User: What chemical problem does this site on the bacterial damage-inducible protein DinB pose?

Model: It mixes charged side chains, a group of histidines and nonpolar patches across helices and loops. A binder has to cover the greasy surfaces while giving any polar group it buries a partner. Every verdict on binding here, like every structure, comes from computation rather than measurement.

User: These are the sequences.

Target: MKHYFKDLYNYHHATNQAIVKLLMDYQHLVTERSLGLISHSINAHQIWNARINGTQPFGVFETHSLENISKFDTANYHSTIEIIDSTNLEKVIEYNNSKGEPFSNAVADILFHISNHHSHHRGQLISDLKSSGIPSIVTDYIFYKRKPIAL

Starting minibinder: MTLWEQLEMKYSQQEIIQMLRQKAQDSLADPKATDAERKFYRLLLEALDEAEADPGKFHLLESYYDQINTI

The two are predicted to dock like this:
Amino acid sequence: MKHYFKDLYNYHHATNQAIVKLLMDYQHLVTERSLGLISHSINAHQIWNARINGTQPFGVFETHSLENISKFDTANYHSTIEIIDSTNLEKVIEYNNSKGEPFSNAVADILFHISNHHSHHRGQLISDLKSSGIPSIVTDYIFYKRKPIAL
Amino acid sequence: MTLWEQLEMKYSQQEIIQMLRQKAQDSLADPKATDAERKFYRLLLEALDEAEADPGKFHLLESYYDQINTI
Repeated sequence: MKHYFKDLYNYHHATNQAIVKLLMDYQHLVTERSLGLISHSINAHQIWNARINGTQPFGVFETHSLENISKFDTANYHSTIEIIDSTNLEKVIEYNNSKGEPFSNAVADILFHISNHHSHHRGQLISDLKSSGIPSIVTDYIFYKRKPIAL
Repeated sequence: MTLWEQLEMKYSQQEIIQMLRQKAQDSLADPKATDAERKFYRLLLEALDEAEADPGKFHLLESYYDQINTI
């Protein structure tokens, strides 16, 4: 299970960096809505890592420069890899939501949620970028993993 | 079923617009609101105005609703 999660987060990190590069290349077309969507995905990832580690969370609505999004994505990736390496995936994490209400989840469920959350908002972001005239890139997970069969 | 889809099953588009507008106005009136929160809710108010003027833009509100959910 741990090697599967590490490979999954390799995918998300590579994909987020490719999107940031795309946005930098077309920065004059990037809307505040699109910048907000990618910033939210980065914030949510950092917040969940902070809940696991007991560290200071980001604000949910913080908007970041493209350069800082790249840096925070890289920091999120390394923090998640460290969590995977150092934590029992069945460990239960207790936390309060943004309203102060108490909840708990296993680390494995949190790791799956972060991955699913990235994919959910990435779909919304890609649709926005297309409407803004920014070229599409391939982001589907299977294209990252597929291996050609030797001829 | 998503939270947005559950909302759409219970309420009309006009009712959803009114609910989100009230949330944005309440959040902007909060003296504890951060600059980032104020920026987000001002963008939502612009999106709500657009959706009232053009029903074809109503679906664009989903991403704002998804971001408002507590995490």

Each design adds binder substitutions to the best one so far, the parent. What happens with E37D and I71F?

Model: This design far outperforms the start in silico and becomes the parent. At the binder's C-terminus, I71 packs against target A44, I47 and V60. The larger F71 ring also reaches target W48 and R51, and its backbone hydrogen-bonds to that of target S98. In binder helix 3, the shorter D37 only grazes target F61, where E37 packs against it. Better filling of a largely nonpolar pocket is the likelier cause, though the substitutions come together.

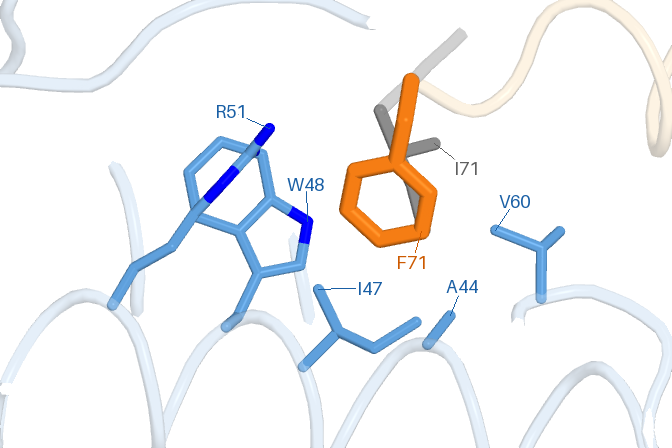
I71F beside target A44, I47, W48, R51 and V60, with the old side chain gray, the new one orange and target residues blue. The close-ups each come from a single predicted structure, whose polar contacts are dashed; a bond that most other predictions lack is treated as absent in the text.

User: How about Q67N with F71I?

Model: It is predicted to bind much worse, with no reliable placement on the target. In the parent, Q67 of binder helix 4 rests against target H40. Asparagine is one carbon shorter and isoleucine gives up the ring, so two neighboring contacts may weaken at once.

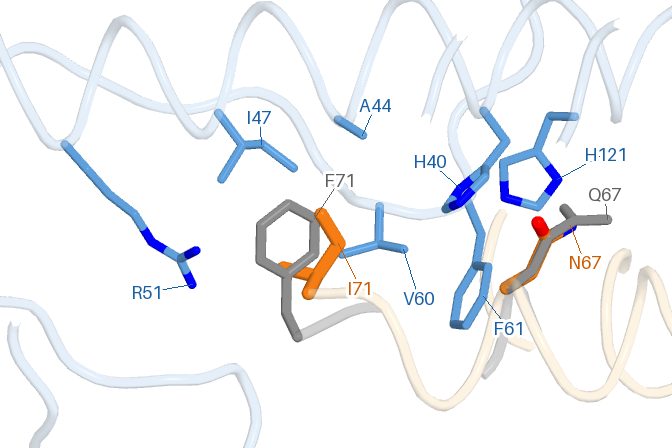
F71I and Q67N with target H40, A44, I47, R51, V60, F61 and H121.

User: And L60F with F71I?

Model: The calculation strongly disfavors it. Binder I71 loses target W48, R51 and S98. In helix 4, binder F60 still lies against target R33 but lacks L60's backbone hydrogen bond to it, and binder S63 loses its bond to R33 too. A ring at 60 apparently cannot compensate for removing the one at 71.

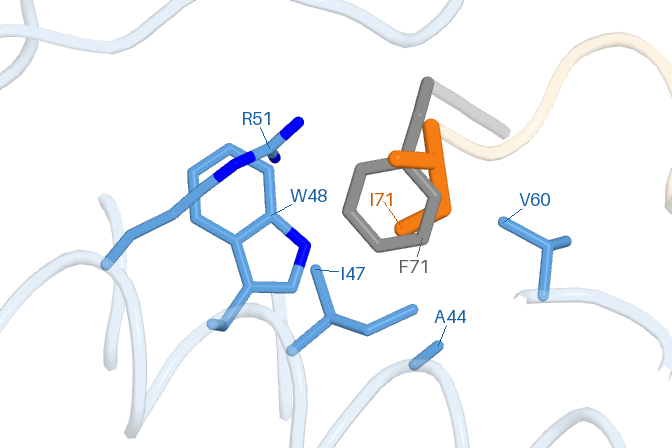
F71I among target A44, I47, W48, R51 and V60.

User: What do K39P, F40L and L60E do?

Model: They underperform badly in silico, leaving the binding mode uncertain. In the parent, binder K39 forms a salt bridge with target E32, while binder F40 and L60 pack on target F61 and R33, respectively. Proline removes the charge and may distort helix 3, leucine removes a ring, and glutamate puts charge at a nonpolar position. Any could contribute.

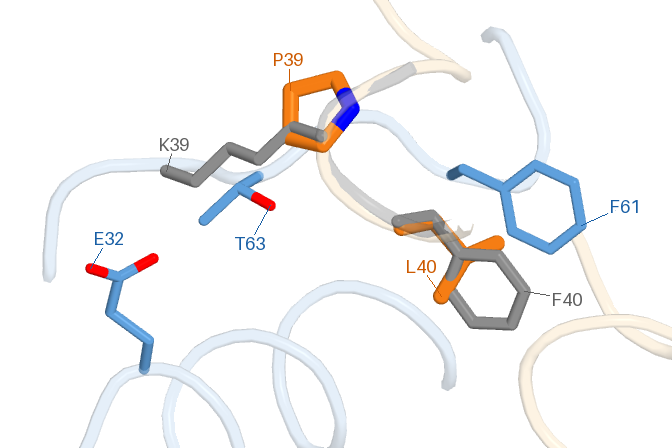
F40L and K39P laid onto the parent's pose, near target E32, F61 and T63.

User: What about D37E, L60Y and S63G?

Model: This design is predicted to bind worse. Binder E37 regains packing on target F61, and binder Y60 reaches target D128 and hydrogen-bonds to target S131. However, the hydrogen bonds from binder 60 and 63 to target R33 both vanish, and G63 only brushes target L37 and Q124. Those losses, plus glycine's poor helix propensity, may outweigh the gains.

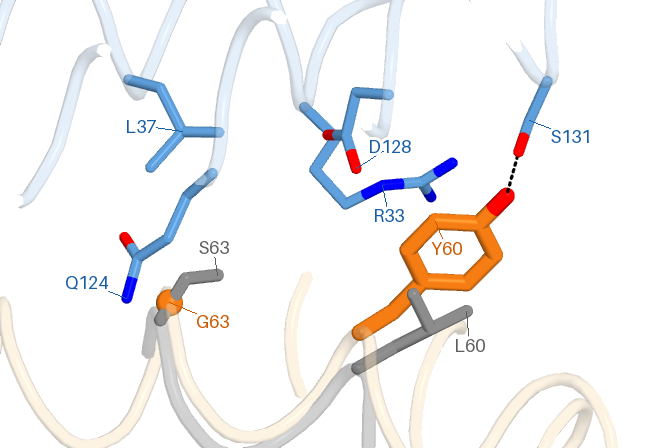
L60Y and S63G with target R33, L37, Q124, D128 and S131.

User: How do A36L and F71Y fare?

Model: They are predicted to destabilize the complex severely, and no dependable pose emerges. The parent's A36, in helix 3, sits against target E62, where leucine may be too bulky. Tyrosine adds a hydroxyl that the pocket around binder 71 may not accommodate.

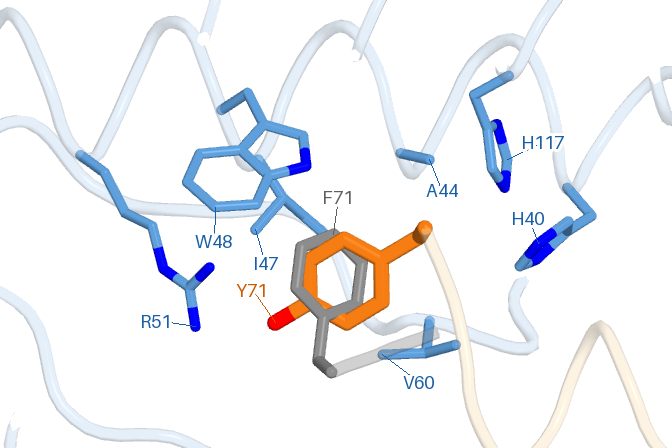
F71Y laid onto the parent's pose, among target H40, A44, I47, W48, R51, V60 and H117.

User: And A36S with F71V?

Model: The pair falls far below the parent in silico. Binder S36 keeps the contact with target E62, but V71 touches only target I47 and V60. Binder T70 also loses its packing and hydrogen bond with target H40, bonding to target H117 instead. Valine probably underfills the pocket and lets the tail shift.

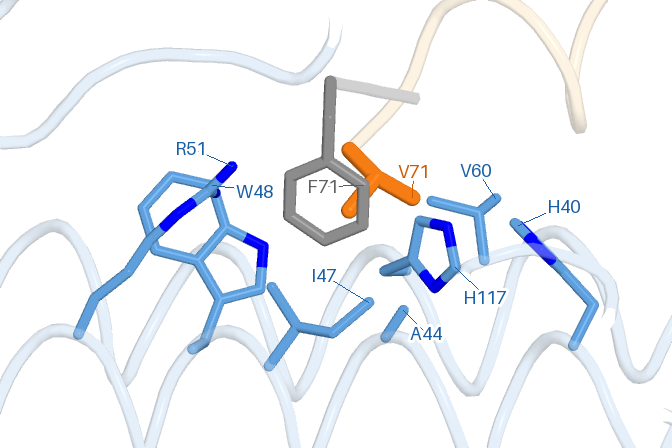
F71V with target H40, A44, I47, W48, R51, V60 and H117.

User: What comes of F40I and F71Q?

Model: The design is heavily disfavored by the calculation and has no trustworthy docked arrangement. It removes two rings, one against target F61 and one in the pocket by target I47 and W48. Glutamine's amide is also costly to bury without hydrogen-bond partners.

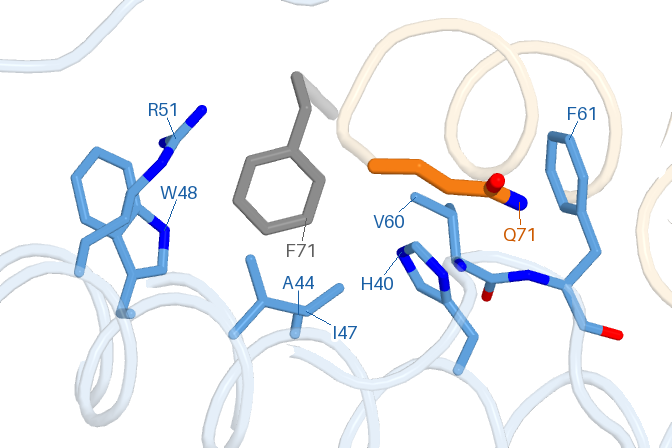
F71Q laid onto the parent's pose, with target H40, A44, I47, W48, R51, V60 and F61.

User: What about K39D and Y64T?

Model: Predicted binding is much worse, and the binder cannot be placed with confidence. Aspartate puts a negative charge where lysine pairs with target E32, inviting repulsion. In helix 4, threonine offers less surface than the tyrosine that lies against target R33. Their effects cannot be separated.

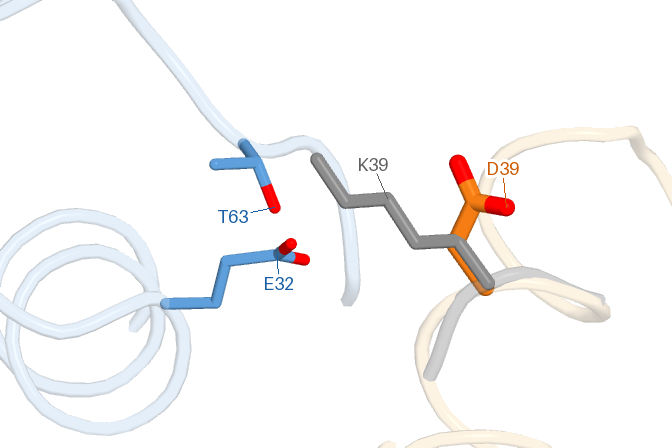
K39D laid onto the parent's pose, near target E32 and T63.

User: How do D37T, K39R and D66E compare?

Model: They are predicted to stabilize the complex, and this becomes the parent. In binder helix 4, E66 keeps D66's hydrogen bonds to target H120 and Q124, and its extra methylene plausibly allows the new packing on target H120 and H121. Binder T37 restores packing on target F61. Binder R39 makes no steady contact, so the salt bridge to target E32 seems dispensable here.

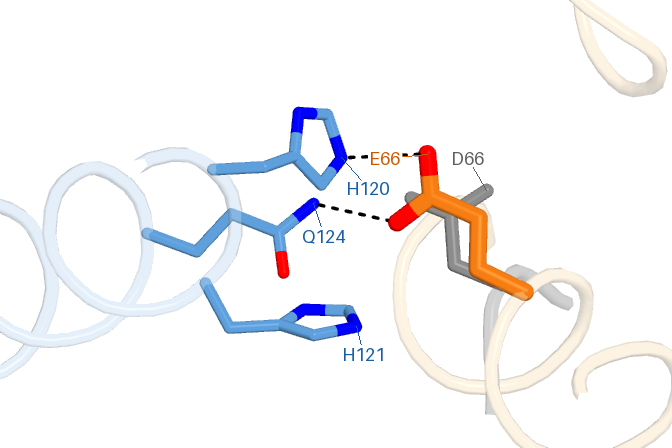
D66E beside target H120, H121 and Q124.

User: What happens with A36Y and T37I?

Model: The design underperforms by a wide margin in silico, without a credible pose. In the parent, these two small residues meet the target loop at E62 and F61, respectively. Enlarging both may crowd that loop.

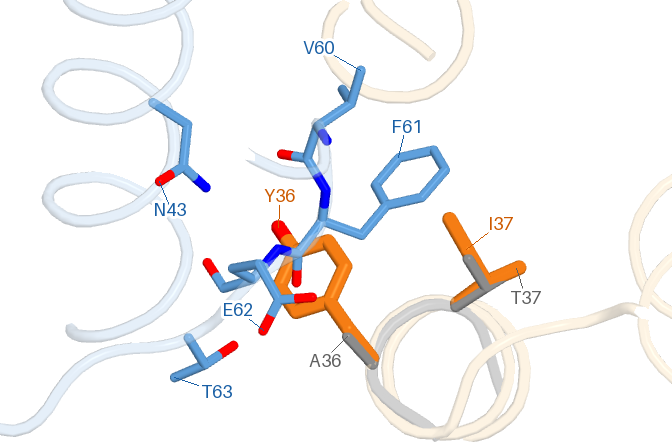
A36Y and T37I laid onto the parent's pose, with target N43, V60, F61, E62 and T63.

User: And A36V with Y41I?

Model: The calculation sharply disfavors them, and the placement is again uncertain. Valine adds branching where alanine meets target E62. The parent's Y41, also in helix 3, only skims target F61, so its replacement may matter more for the binder's own fold. The contacts do not settle this.

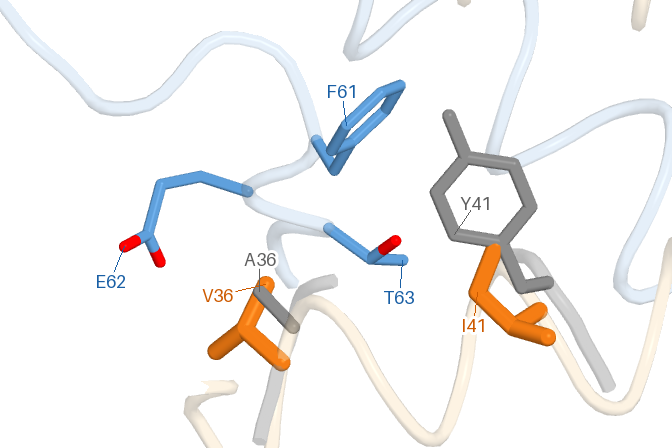
A36V and Y41I near target F61, E62 and T63.

User: What about Q13R, A36G and F71I?

Model: This combination is predicted to bind worse. Binder 13, in helix 2, has no lasting target contact before or after. Binder G36 loses target E62 and just grazes target F61. Binder I71 keeps the backbone bond to target S98 and gains target H40, but misses target W48 and R51, while binder T70 loses H40. Reduced packing is a plausible cause.

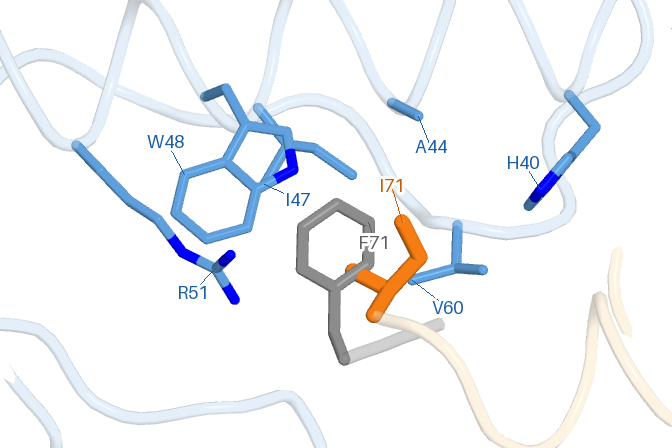
F71I with target H40, A44, I47, W48, R51 and V60.

User: How do T2S and E62Q fare?

Model: They outperform the parent in silico and are carried forward. Binder 2, in the N-terminal loop, has no steady target contact either way. In helix 4, binder E62 has none either, while Q62 lightly touches target H120 and Q124. Removing a negative charge near binder E66 might help, but such faint contacts leave the gain largely unexplained.

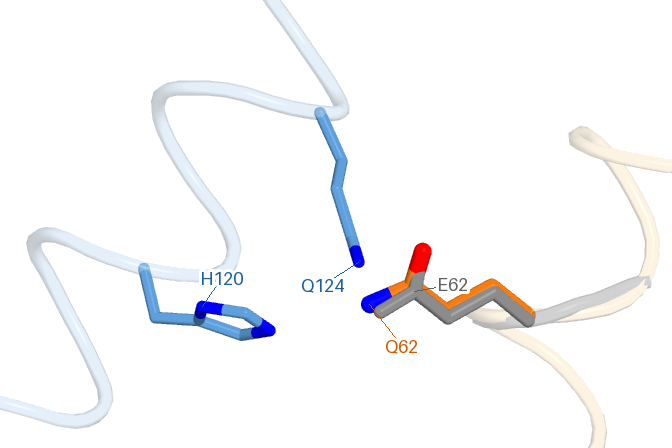
E62Q beside target H120 and Q124.

User: And L60Y with F71I?

Model: A large destabilization of the complex is predicted. Binder Y60 preserves both the packing and the backbone hydrogen bond with target R33. Binder I71 still bonds to target S98 but loses target A44, W48 and R51, which points toward the poorly filled pocket.

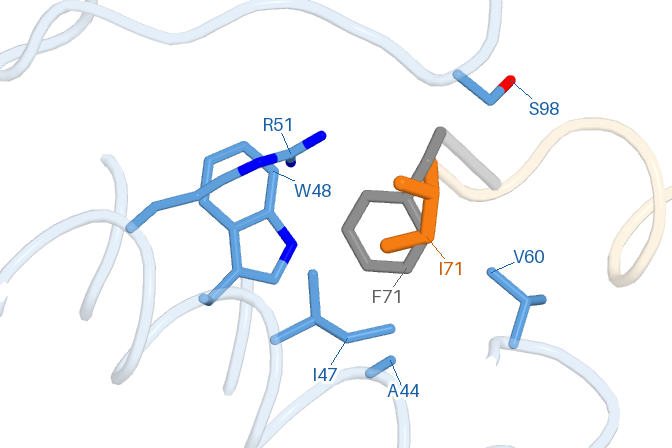
F71I with target A44, I47, W48, R51, V60 and S98.

User: What do F40Y and F71Y do?

Model: They are predicted to bind far worse. Binder Y40 still packs on target F61, and binder R39 gains a salt bridge with target E32. Binder Y71 keeps target A44, V60 and the S98 bond, but loses I47, W48 and R51. The hydroxyl may stop the ring from seating as phenylalanine does.

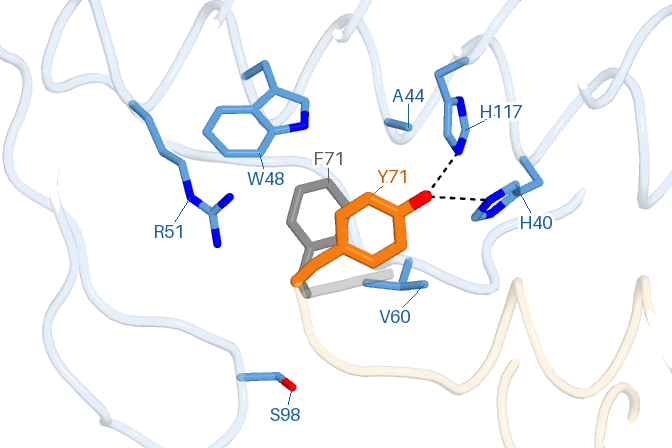
F71Y with target H40, A44, W48, R51, V60, S98 and H117.

User: How about A36N and L60H?

Model: The design underperforms in silico. Binder N36 touches target F61 as well as E62, and binder H60 keeps leucine's contacts with target R33, so lost contacts do not explain it. Both side chains are more polar and may cost more to bury.

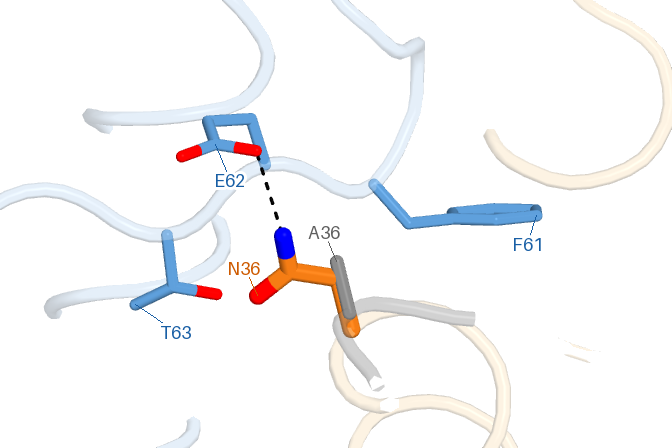
A36N near target F61, E62 and T63.

User: Which design is best overall, and what does this target want?

Model: The best carries T2S, E37T, K39R, E62Q, D66E and I71F. It far outperforms the start in silico and has a confidently predicted interface.

Final minibinder: MSLWEQLEMKYSQQEIIQMLRQKAQDSLADPKATDATRRFYRLLLEALDEAEADPGKFHLLQSYYEQINTF

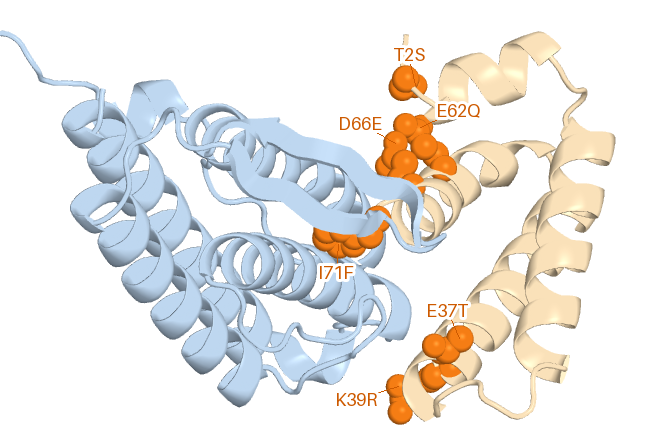
The whole final complex, with the target pale blue, the binder pale orange and side chains that differ from the start as orange spheres.

Above all, the predictions favor phenylalanine at binder 71, packed against target A44, I47, W48, R51 and V60. Every design replacing it with isoleucine, valine, glutamine or tyrosine underperforms, although each also carries other substitutions.

Along binder helix 4, they favor L60 and the hydroxyl of S63 at target R33, and the longer acid E66 at target H120, H121 and Q124, with neutral Q62 nearby. Binder Q67 and T70 cover target H40. In helix 3, they favor small A36 against target E62, T37 and the rings of F40 and Y41 around target F61, and L43 against target E32.

The calculation disfavors designs with bulk at binder 36, proline or aspartate at 39, glycine at 63, or smaller side chains at 40, 41, 64 and 67. Because these changes come in combinations, each is a caution rather than an isolated effect.